# Mutating a minibinder against a zinc-dependent protease

The surface this binder covers is largely helical: a stretch of leucine, isoleucine, alanine, proline and aromatic side chains, bordered by glutamates and an arginine. It belongs to a Zn-dependent protease with an MMP-like domain, from Actinomycetota.

Target sequence: MCPQRFDELVSDALDLVPDELAKAMDNVVVLVADRNAEEPELLGLYEGIALTERDSWYAAGSLPDTITIYRGALLDTCDTEAQVVEEVAITVIHEIAHHFGIDDERLHDLGWG

Starting binder: PRKYKYGAANASAGAGGAVVLSEEQVRLLRRLRRRLRRLLASEEFEKMSPIRRRVYRLALVVAEAVLEQHDAQ

Modelled complex:
């Protein structure tokens, strides 16, 4: 699958994310990379400023949090374009949960995962 | 087909910060929860693609979890 087509599928997946949820995601950027160097099978990664770096002046100079989608890992596990759209949307919403402080254990307890 | 890990996060996520929701964020999430509860109970939901249904189910789970955590403060 060419990178341009993958980017189109990511755009389709992001359109599935409810607007209210996307709007509540203050200052977050979605990126695409080929693979995570440390964990090549990782589908997505949320990165933000650690709590110890969020002092009183943090709000004055806000850097965006990022959600990275890993194209290589997704294509290894998906057989169809529809599966890519689904898995990207699920990955994004999963990482949004982490942005709001919901860990994997909590999602599992709620029947997800 | 074997299920694989959903969006495994190995980041020092900002989720480690005390998540204090703004009034706007609370309003947006409450609106979302209300809208999705209605949607998931509707006949329109049953006619959606399997992909869209699964996405909306997860979105509702997340909205409810975030608001429950907020309300417990």
């Amino acid at each position: 699958m060419c990178p341009q087509r993958f980017d189109e599928l990511v755009s389709d997946a992001l359109d599935l994310v409810p607007d209210e949820l996307a709007k509540a995601m203050d200052n977050v950027v979605v990126l695409v990379a080929d693979r995570n160097a440390e964990e090549p099978e990782l589908l997505g990664l949320y990165e933000g400023i650690a709590l110890t770096e969020r002092d009183s002046w943090y709000a004055a100079g806000s850097l965006p949090d990022t959600i990275t989608i890993y194209r290589g890992a997704l294509l290894d596990t998906c057989d169809t374009e529809a599966q890519v759209v689904e898995e990207v949307a699920i990955t994004v919403i999963h990482e949004i949960a982490h942005h709001f402080g919901i860990d994997d254990e909590r999602l599992h307890d709620l029947g997800w995962g | 087909p074997r299920k694989y890990k959903y969006g495994a996060a190995n980041a020092s996520a900002g989720a480690g910060g005390a998540v204090v929701l703004s009034e706007e964020q609370v309003r947006l999430l409450r609106r979302l929860r209300r809208r999705l509860r209605r949607l998931l109970a509707s006949e329109e939901f049953e006619k959606m693609s399997p992909i869209r249904r699964r996405v909306y189910r997860l979105a509702l789970v997340v909205a409810e979890a975030v608001l429950e955590q907020h309300d417990a403060q």

The 73-residue binder lays helices 1 and 3 on this surface and also touches the target with an N-terminal strand. Each round mutates the parent, the best design so far. All structures and binding effects here are computed, and only experiments could confirm them.

## Round 1: Y6H and R54D

Y6H with R54D leaves predicted binding essentially unchanged. In the strand, His6 keeps the tyrosine's contact with target His94, adds target Thr91 and hydrogen-bonds to target Glu95. On helix 3, Asp54 forfeits the arginine's salt bridges to target Glu86 and Glu87. Gain and loss may cancel, and the parent stays.

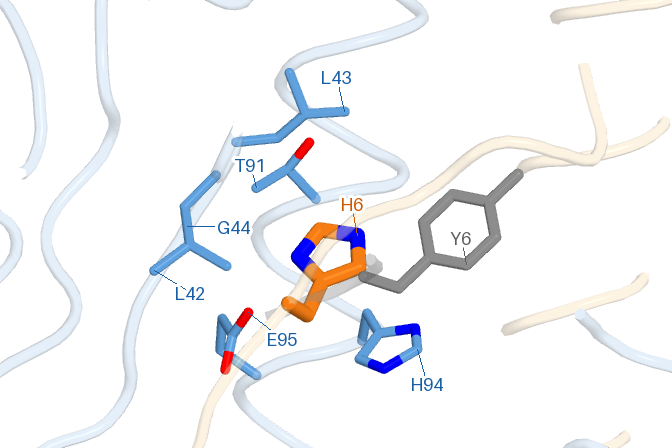
Y6H near target Thr91, His94 and Glu95, with the old binder overlaid on the new pose, the old side chain gray, the new one orange and target residues blue. Here and below, any dashes link polar atoms that lie close in one sampled model; some don't hold up in repeat predictions, and the text doesn't count them.

## Round 2: Y6W and L32W

The Y6W and L32W variant is far inferior by the score. In the parent, Tyr6 meets target His94, and Leu32 of helix 1 rests against target Pro18, Glu20 and Leu21. Tryptophan may be too bulky at either site, but the variant cannot be placed reliably, so its contacts are unknown.

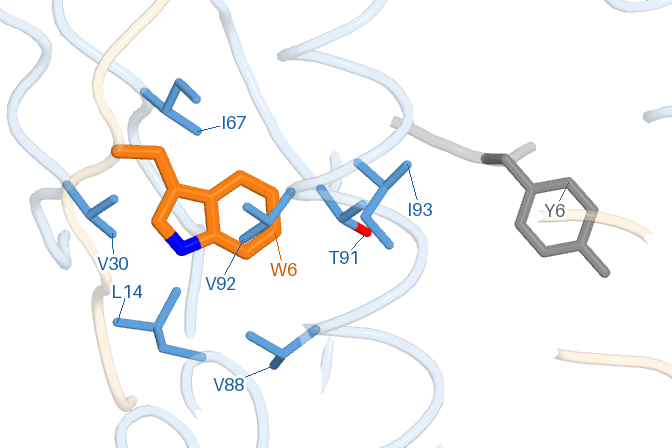
Y6W overlaid on the parent's pose, with target Leu14, Val30 and Thr91.

## Round 3: L29E, V61I and E68N

Together, L29E, V61I and E68N greatly reduce predicted binding. Glu29 brings a charge near hydrophobic target Leu21 and Phe100, Asn68 loses the salt bridge to target Arg106, and Ile61 still meets target Leu110. The binder shifts, detaching its Gln25 from target Ala24. The new charge and the lost ion pair are both plausible causes.

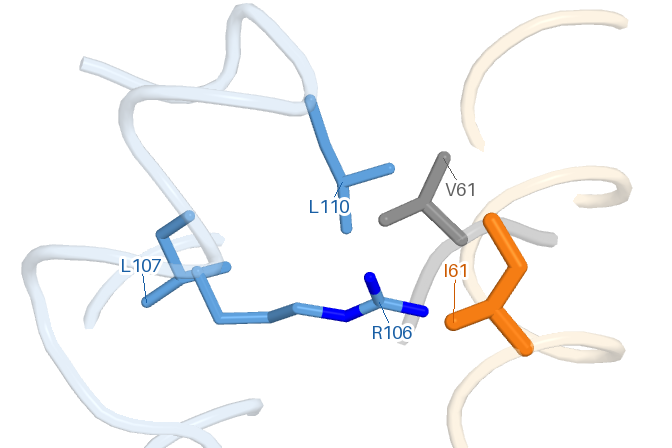
V61I beside target Arg106, Leu107 and Leu110.

## Round 4: Q25N and R35V

With Q25N and R35V, both on helix 1, predicted binding is reduced. Gln25 hydrogen-bonds to the backbone of target Ala24, which the shorter asparagine apparently cannot reach. Val35 gives up the salt bridge to target Glu20. Either loss could matter.

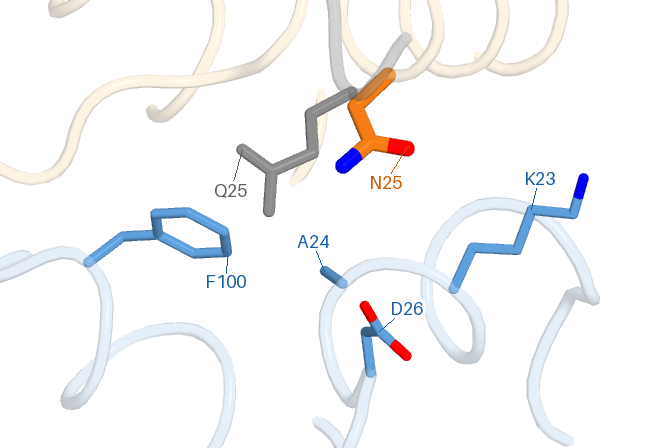
Q25N near target Lys23 and Ala24.

## Round 5: R35Y and V61I

R35Y plus V61I is about level with the parent by the score. Tyr35 also loses the bridge to target Glu20, while Ile61 keeps target Leu110 and adds target Trp112. Unless these effects offset, that bridge is dispensable and V61I is unlikely to explain round 3.

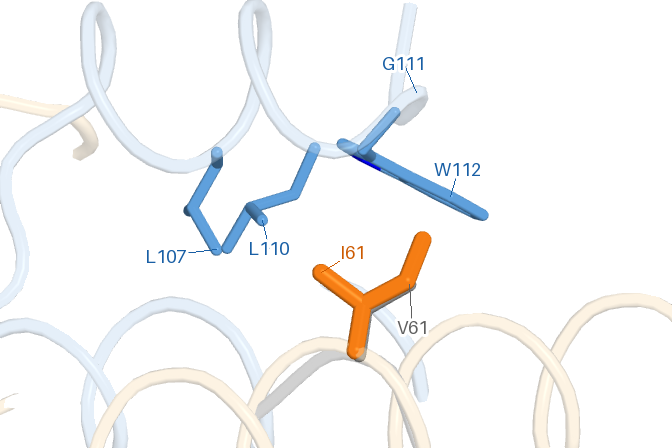
V61I with target Leu110 and Trp112.

## Round 6: N10G, G14E and G17A

Predicted binding is effectively unchanged by N10G, G14E and G17A. None of these loop positions holds the target steadily in the parent. Afterwards, Gly10 and Glu14 only graze target Gly48 and Glu53, respectively, and Ala17 remains free. The starting design is still the parent.

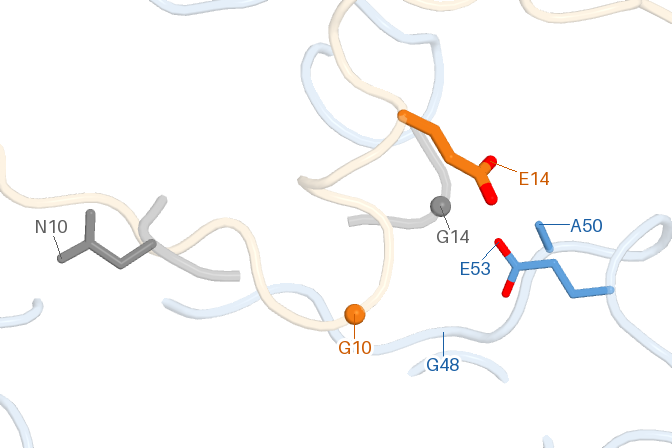
N10G and G14E near target Gly48 and Glu53, with the old binder overlaid on the new pose.

## Round 7: V55I and A59S

V55I and A59S improve predicted binding. On helix 3, Ile55 keeps the valine's contact with target Leu16 and reaches target Ala89, while Ser59 sits against target Pro18 as alanine does. Isoleucine's extra carbon may fill hydrophobic space, although the pose shifts and neither mutation is tested alone. Both are carried forward in the new parent.

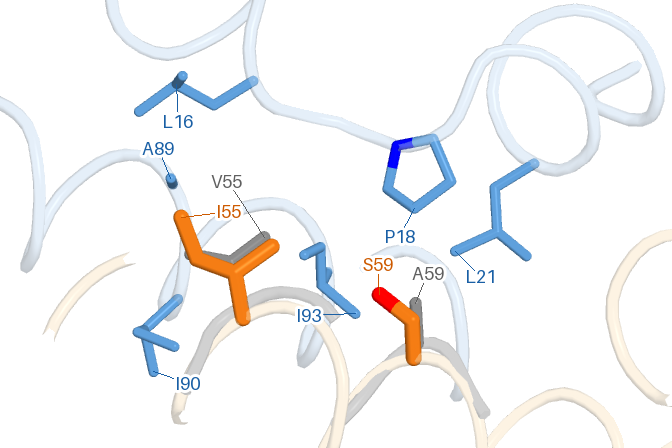
V55I and A59S among target Leu16, Pro18 and Ala89.

## Round 8: K5Q and A9K

After K5Q and A9K, predicted binding is about the same. Gln5 retains a backbone hydrogen bond with target Leu43 and Lys9 one with target Tyr46, and they add similar bonds to target Gly44 and Gly48. Main-chain pairing can accommodate many side chains, which may explain the tolerance. Neither mutation is kept.

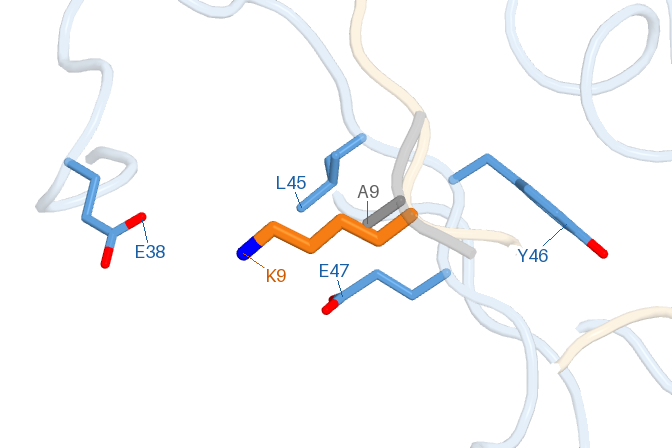
A9K beside target Tyr46 and Glu47.

## Round 9: K3E and L28Q

K3E with L28Q is inferior by the score. Binder position 3 has no stable partner before or after. Leu28, however, lies across target Glu20, Lys23 and Ala24, and glutamine retains only the lysine. Lost nonpolar packing on helix 1 is the likelier cause.

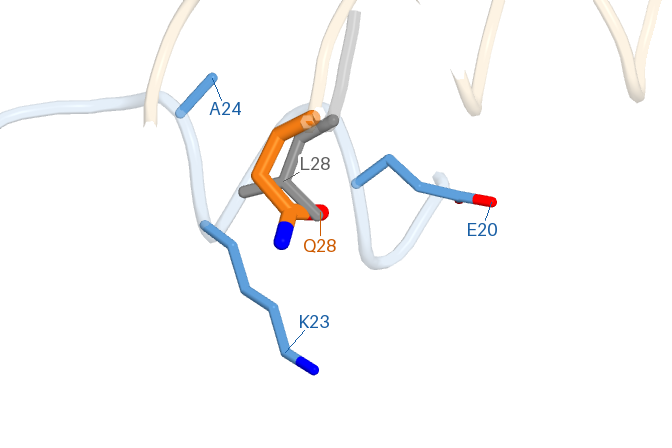
L28Q facing target Glu20, Lys23 and Ala24.

## Round 10: K3R, A8L and I51E

K3R, A8L and I51E leave predicted binding roughly unchanged. Arg3 just brushes the target, and Leu8 adds target Tyr46 to the alanine's contact with target His98. Glu51 places a negative charge beside target Glu86, so repulsion may offset the added packing.

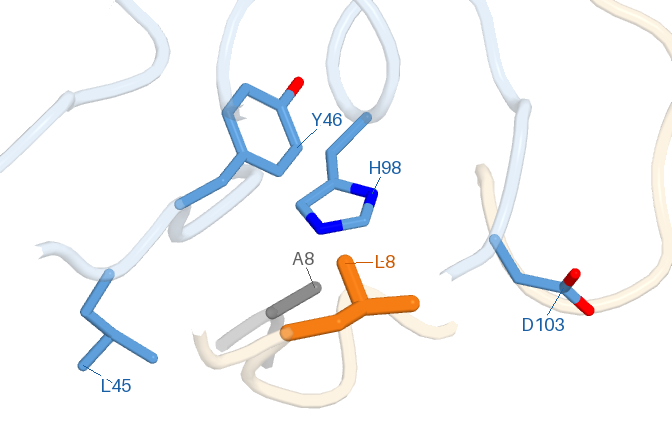
A8L near target Tyr46 and His98.

## Round 11: A65S and Q69G

Predicted binding is reduced by A65S and Q69G. Ser65 still meets target Ile102 but brings a hydroxyl to a nonpolar contact. Gly69 loses the glutamine's faint contacts with target Phe100 through Ile102, and glycine tends to loosen helices. The pose shifts, and either mutation could be responsible.

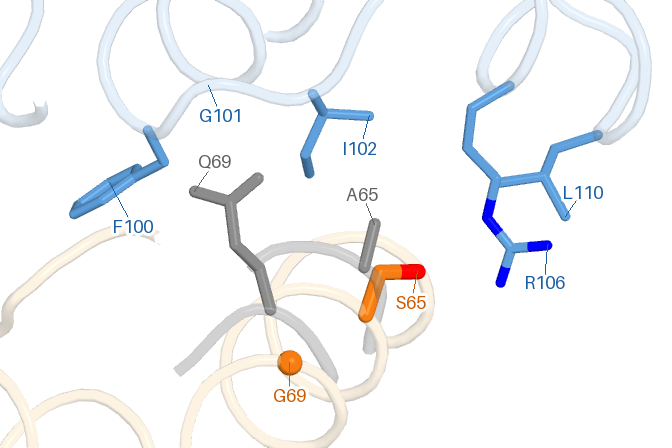
A65S and Q69G near target Phe100, Gly101 and Ile102.

## Round 12: Y6F and R57E

The score barely distinguishes Y6F with R57E from the parent. Phe6 keeps target Thr91 and His94, trading target Leu43 for target Glu95 and His98 as the binder shifts. Position 57 only skims target Trp112 with either charge. Neither the hydroxyl nor the arginine appears essential here.

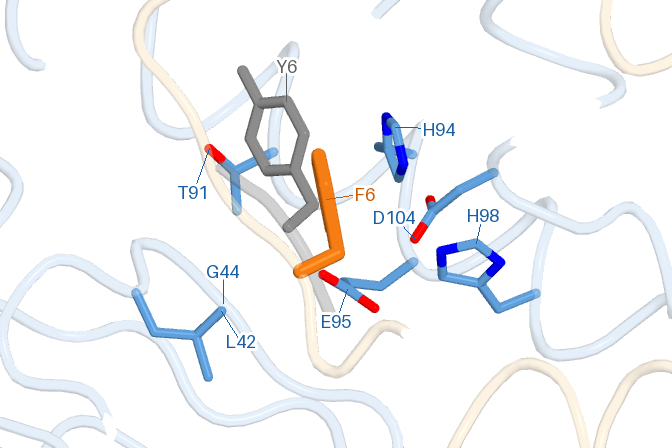
Y6F among target Thr91, His94, Glu95 and His98.

## Round 13: R31Y and L32N

R31Y and L32N sharply reduce predicted binding. Tyr31 presses on target Glu20 more than arginine does, but Asn32 loses target Pro18 and Leu21, and the pose moves. Replacing leucine with a short polar side chain probably removes a hydrophobic anchor.

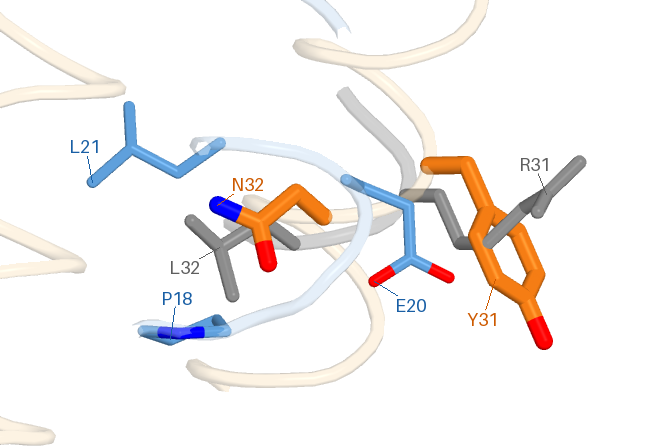
R31Y and L32N beside target Pro18, Glu20 and Leu21.

## Round 14: A8L and L58R

A8L with L58R is comparable to the parent by the score. Leu8 again gains target Tyr46. Arg58 loses target Ile93 but keeps target Ile90 and Trp112, perhaps because its aliphatic stem can partly stand in for leucine.

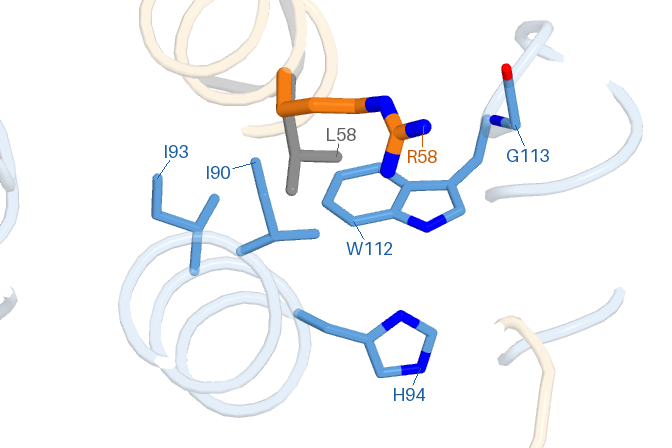
L58R with target Ile90, Ile93 and Trp112.

## Round 15: A65L and E68I

With A65L and E68I, predicted binding holds about steady. The larger Leu65 extends from target Ile102 to target Arg106 and Leu110, while Ile68 surrenders the salt bridge to that arginine. New packing may compensate for the lost ion pair.

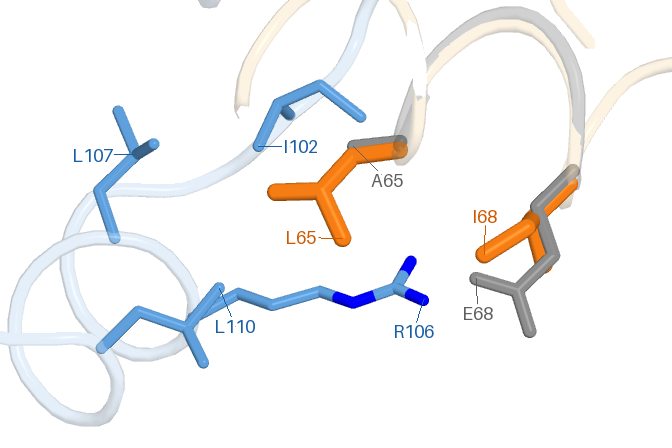
A65L and E68I near target Ile102, Arg106 and Leu110.

## Round 16: G7H and L32Y

G7H with L32Y is far inferior by the score. His7 touches target Leu45 but loses the glycine's backbone hydrogen bonds to target Gly44 and Tyr46. Tyr32 keeps the leucine's partners, yet the binder shifts and its Tyr56 leaves target Pro18. Broken backbone pairing, aromatic crowding or both may be to blame.

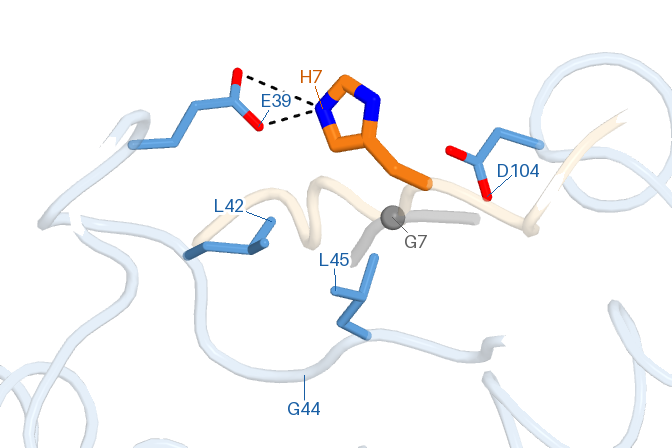
G7H beside target Gly44 and Leu45.

## Round 17: A9K, A11P and V66I

A9K, A11P and V66I leave predicted binding practically unchanged. Lys9 gains a salt bridge to target Glu38, Pro11 loosens a contact with target Tyr46, and Ile66 covers target Phe100 and Ile102 as valine does. The contacts do not settle why the gains bring no benefit. The round 7 design remains the parent.

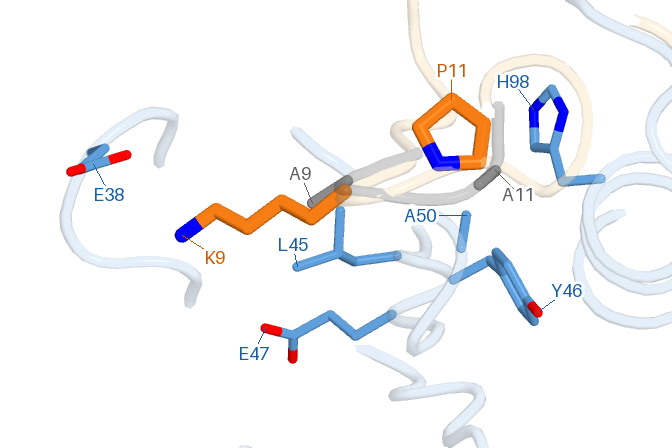
A9K and A11P near target Glu38, Tyr46 and Glu47.

## Round 18: K5Q, S12N and L58A

The K5Q, S12N and L58A variant is superior by the score and becomes the parent. Position 5 leaves target Leu43, and its glutamine now hydrogen-bonds to target Asn27 and lies against target Val29, so the binder's strand is modelled at a different site. Loop position 12 still has no stable contact. Ala58 keeps target Trp112 but releases target Ile90 and Ile93.

Lost packing does not explain an improvement, so the relocated strand is a tempting cause. However, K5Q produces no such move in round 8, and no single mutation can take the credit.

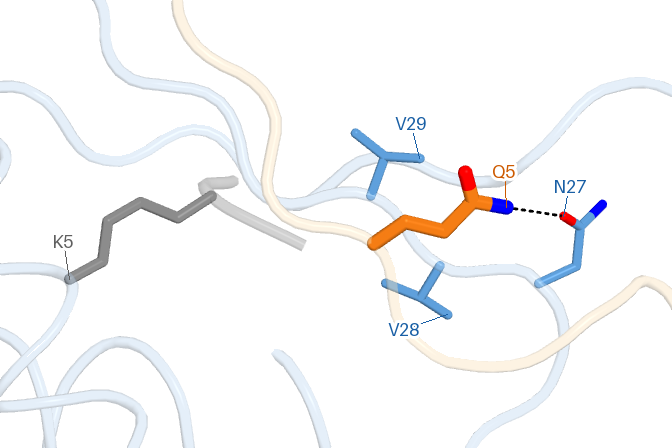
K5Q with target Asn27, Val28 and Val29, the old binder overlaid on the new pose.

## The resulting design

The best design by the score carries K5Q, S12N, V55I, L58A and A59S, and its interface is predicted with confidence.

Final binder: PRKYQYGAANANAGAGGAVVLSEEQVRLLRRLRRRLRRLLASEEFEKMSPIRRRIYRASLVVAEAVLEQHDAQ

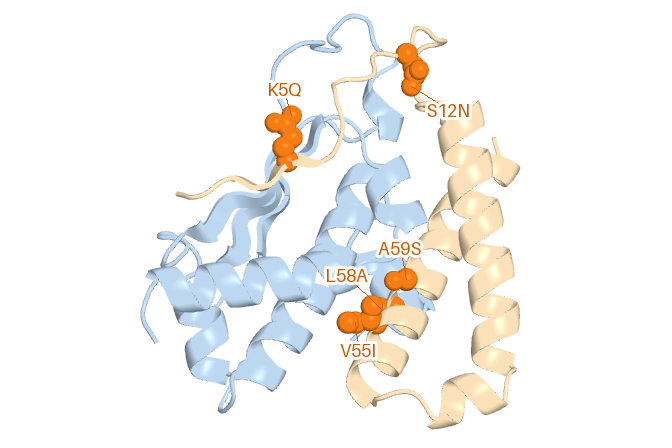
The whole final complex, with the target pale blue, the binder pale orange and side chains that differ from the start as orange spheres.

## What this target wants from a binder

On helix 1, the predictions favor leucines at positions 28 and 32, against the target stretch from Pro18 to Ala24, and a glutamine at 25 that reaches the target backbone. Every variant altering these is inferior by the score, though each also carries another mutation.

On helix 3, they favor isoleucine at 55 against target Leu16 and Ala89, small residues at 58 and 59, and nonpolar side chains at 61, 62, 65 and 66 over target Ala97, Phe100, Ile102 and Leu110. Binder Arg35, Arg54 and Glu68 form salt bridges, but each is replaced in some combination without a clear predicted cost. In the final model, binder Tyr4 and Tyr6 pair with the target strand from Asn27 to Val30, a placement that deserves caution because earlier models put them elsewhere.

The predictions argue most consistently against asparagine or bulky aromatics at binder position 32. More tentatively, they disfavor polar side chains at 28 and 65, a negative charge at 29, replacing Gly7, and introducing glycine at 69.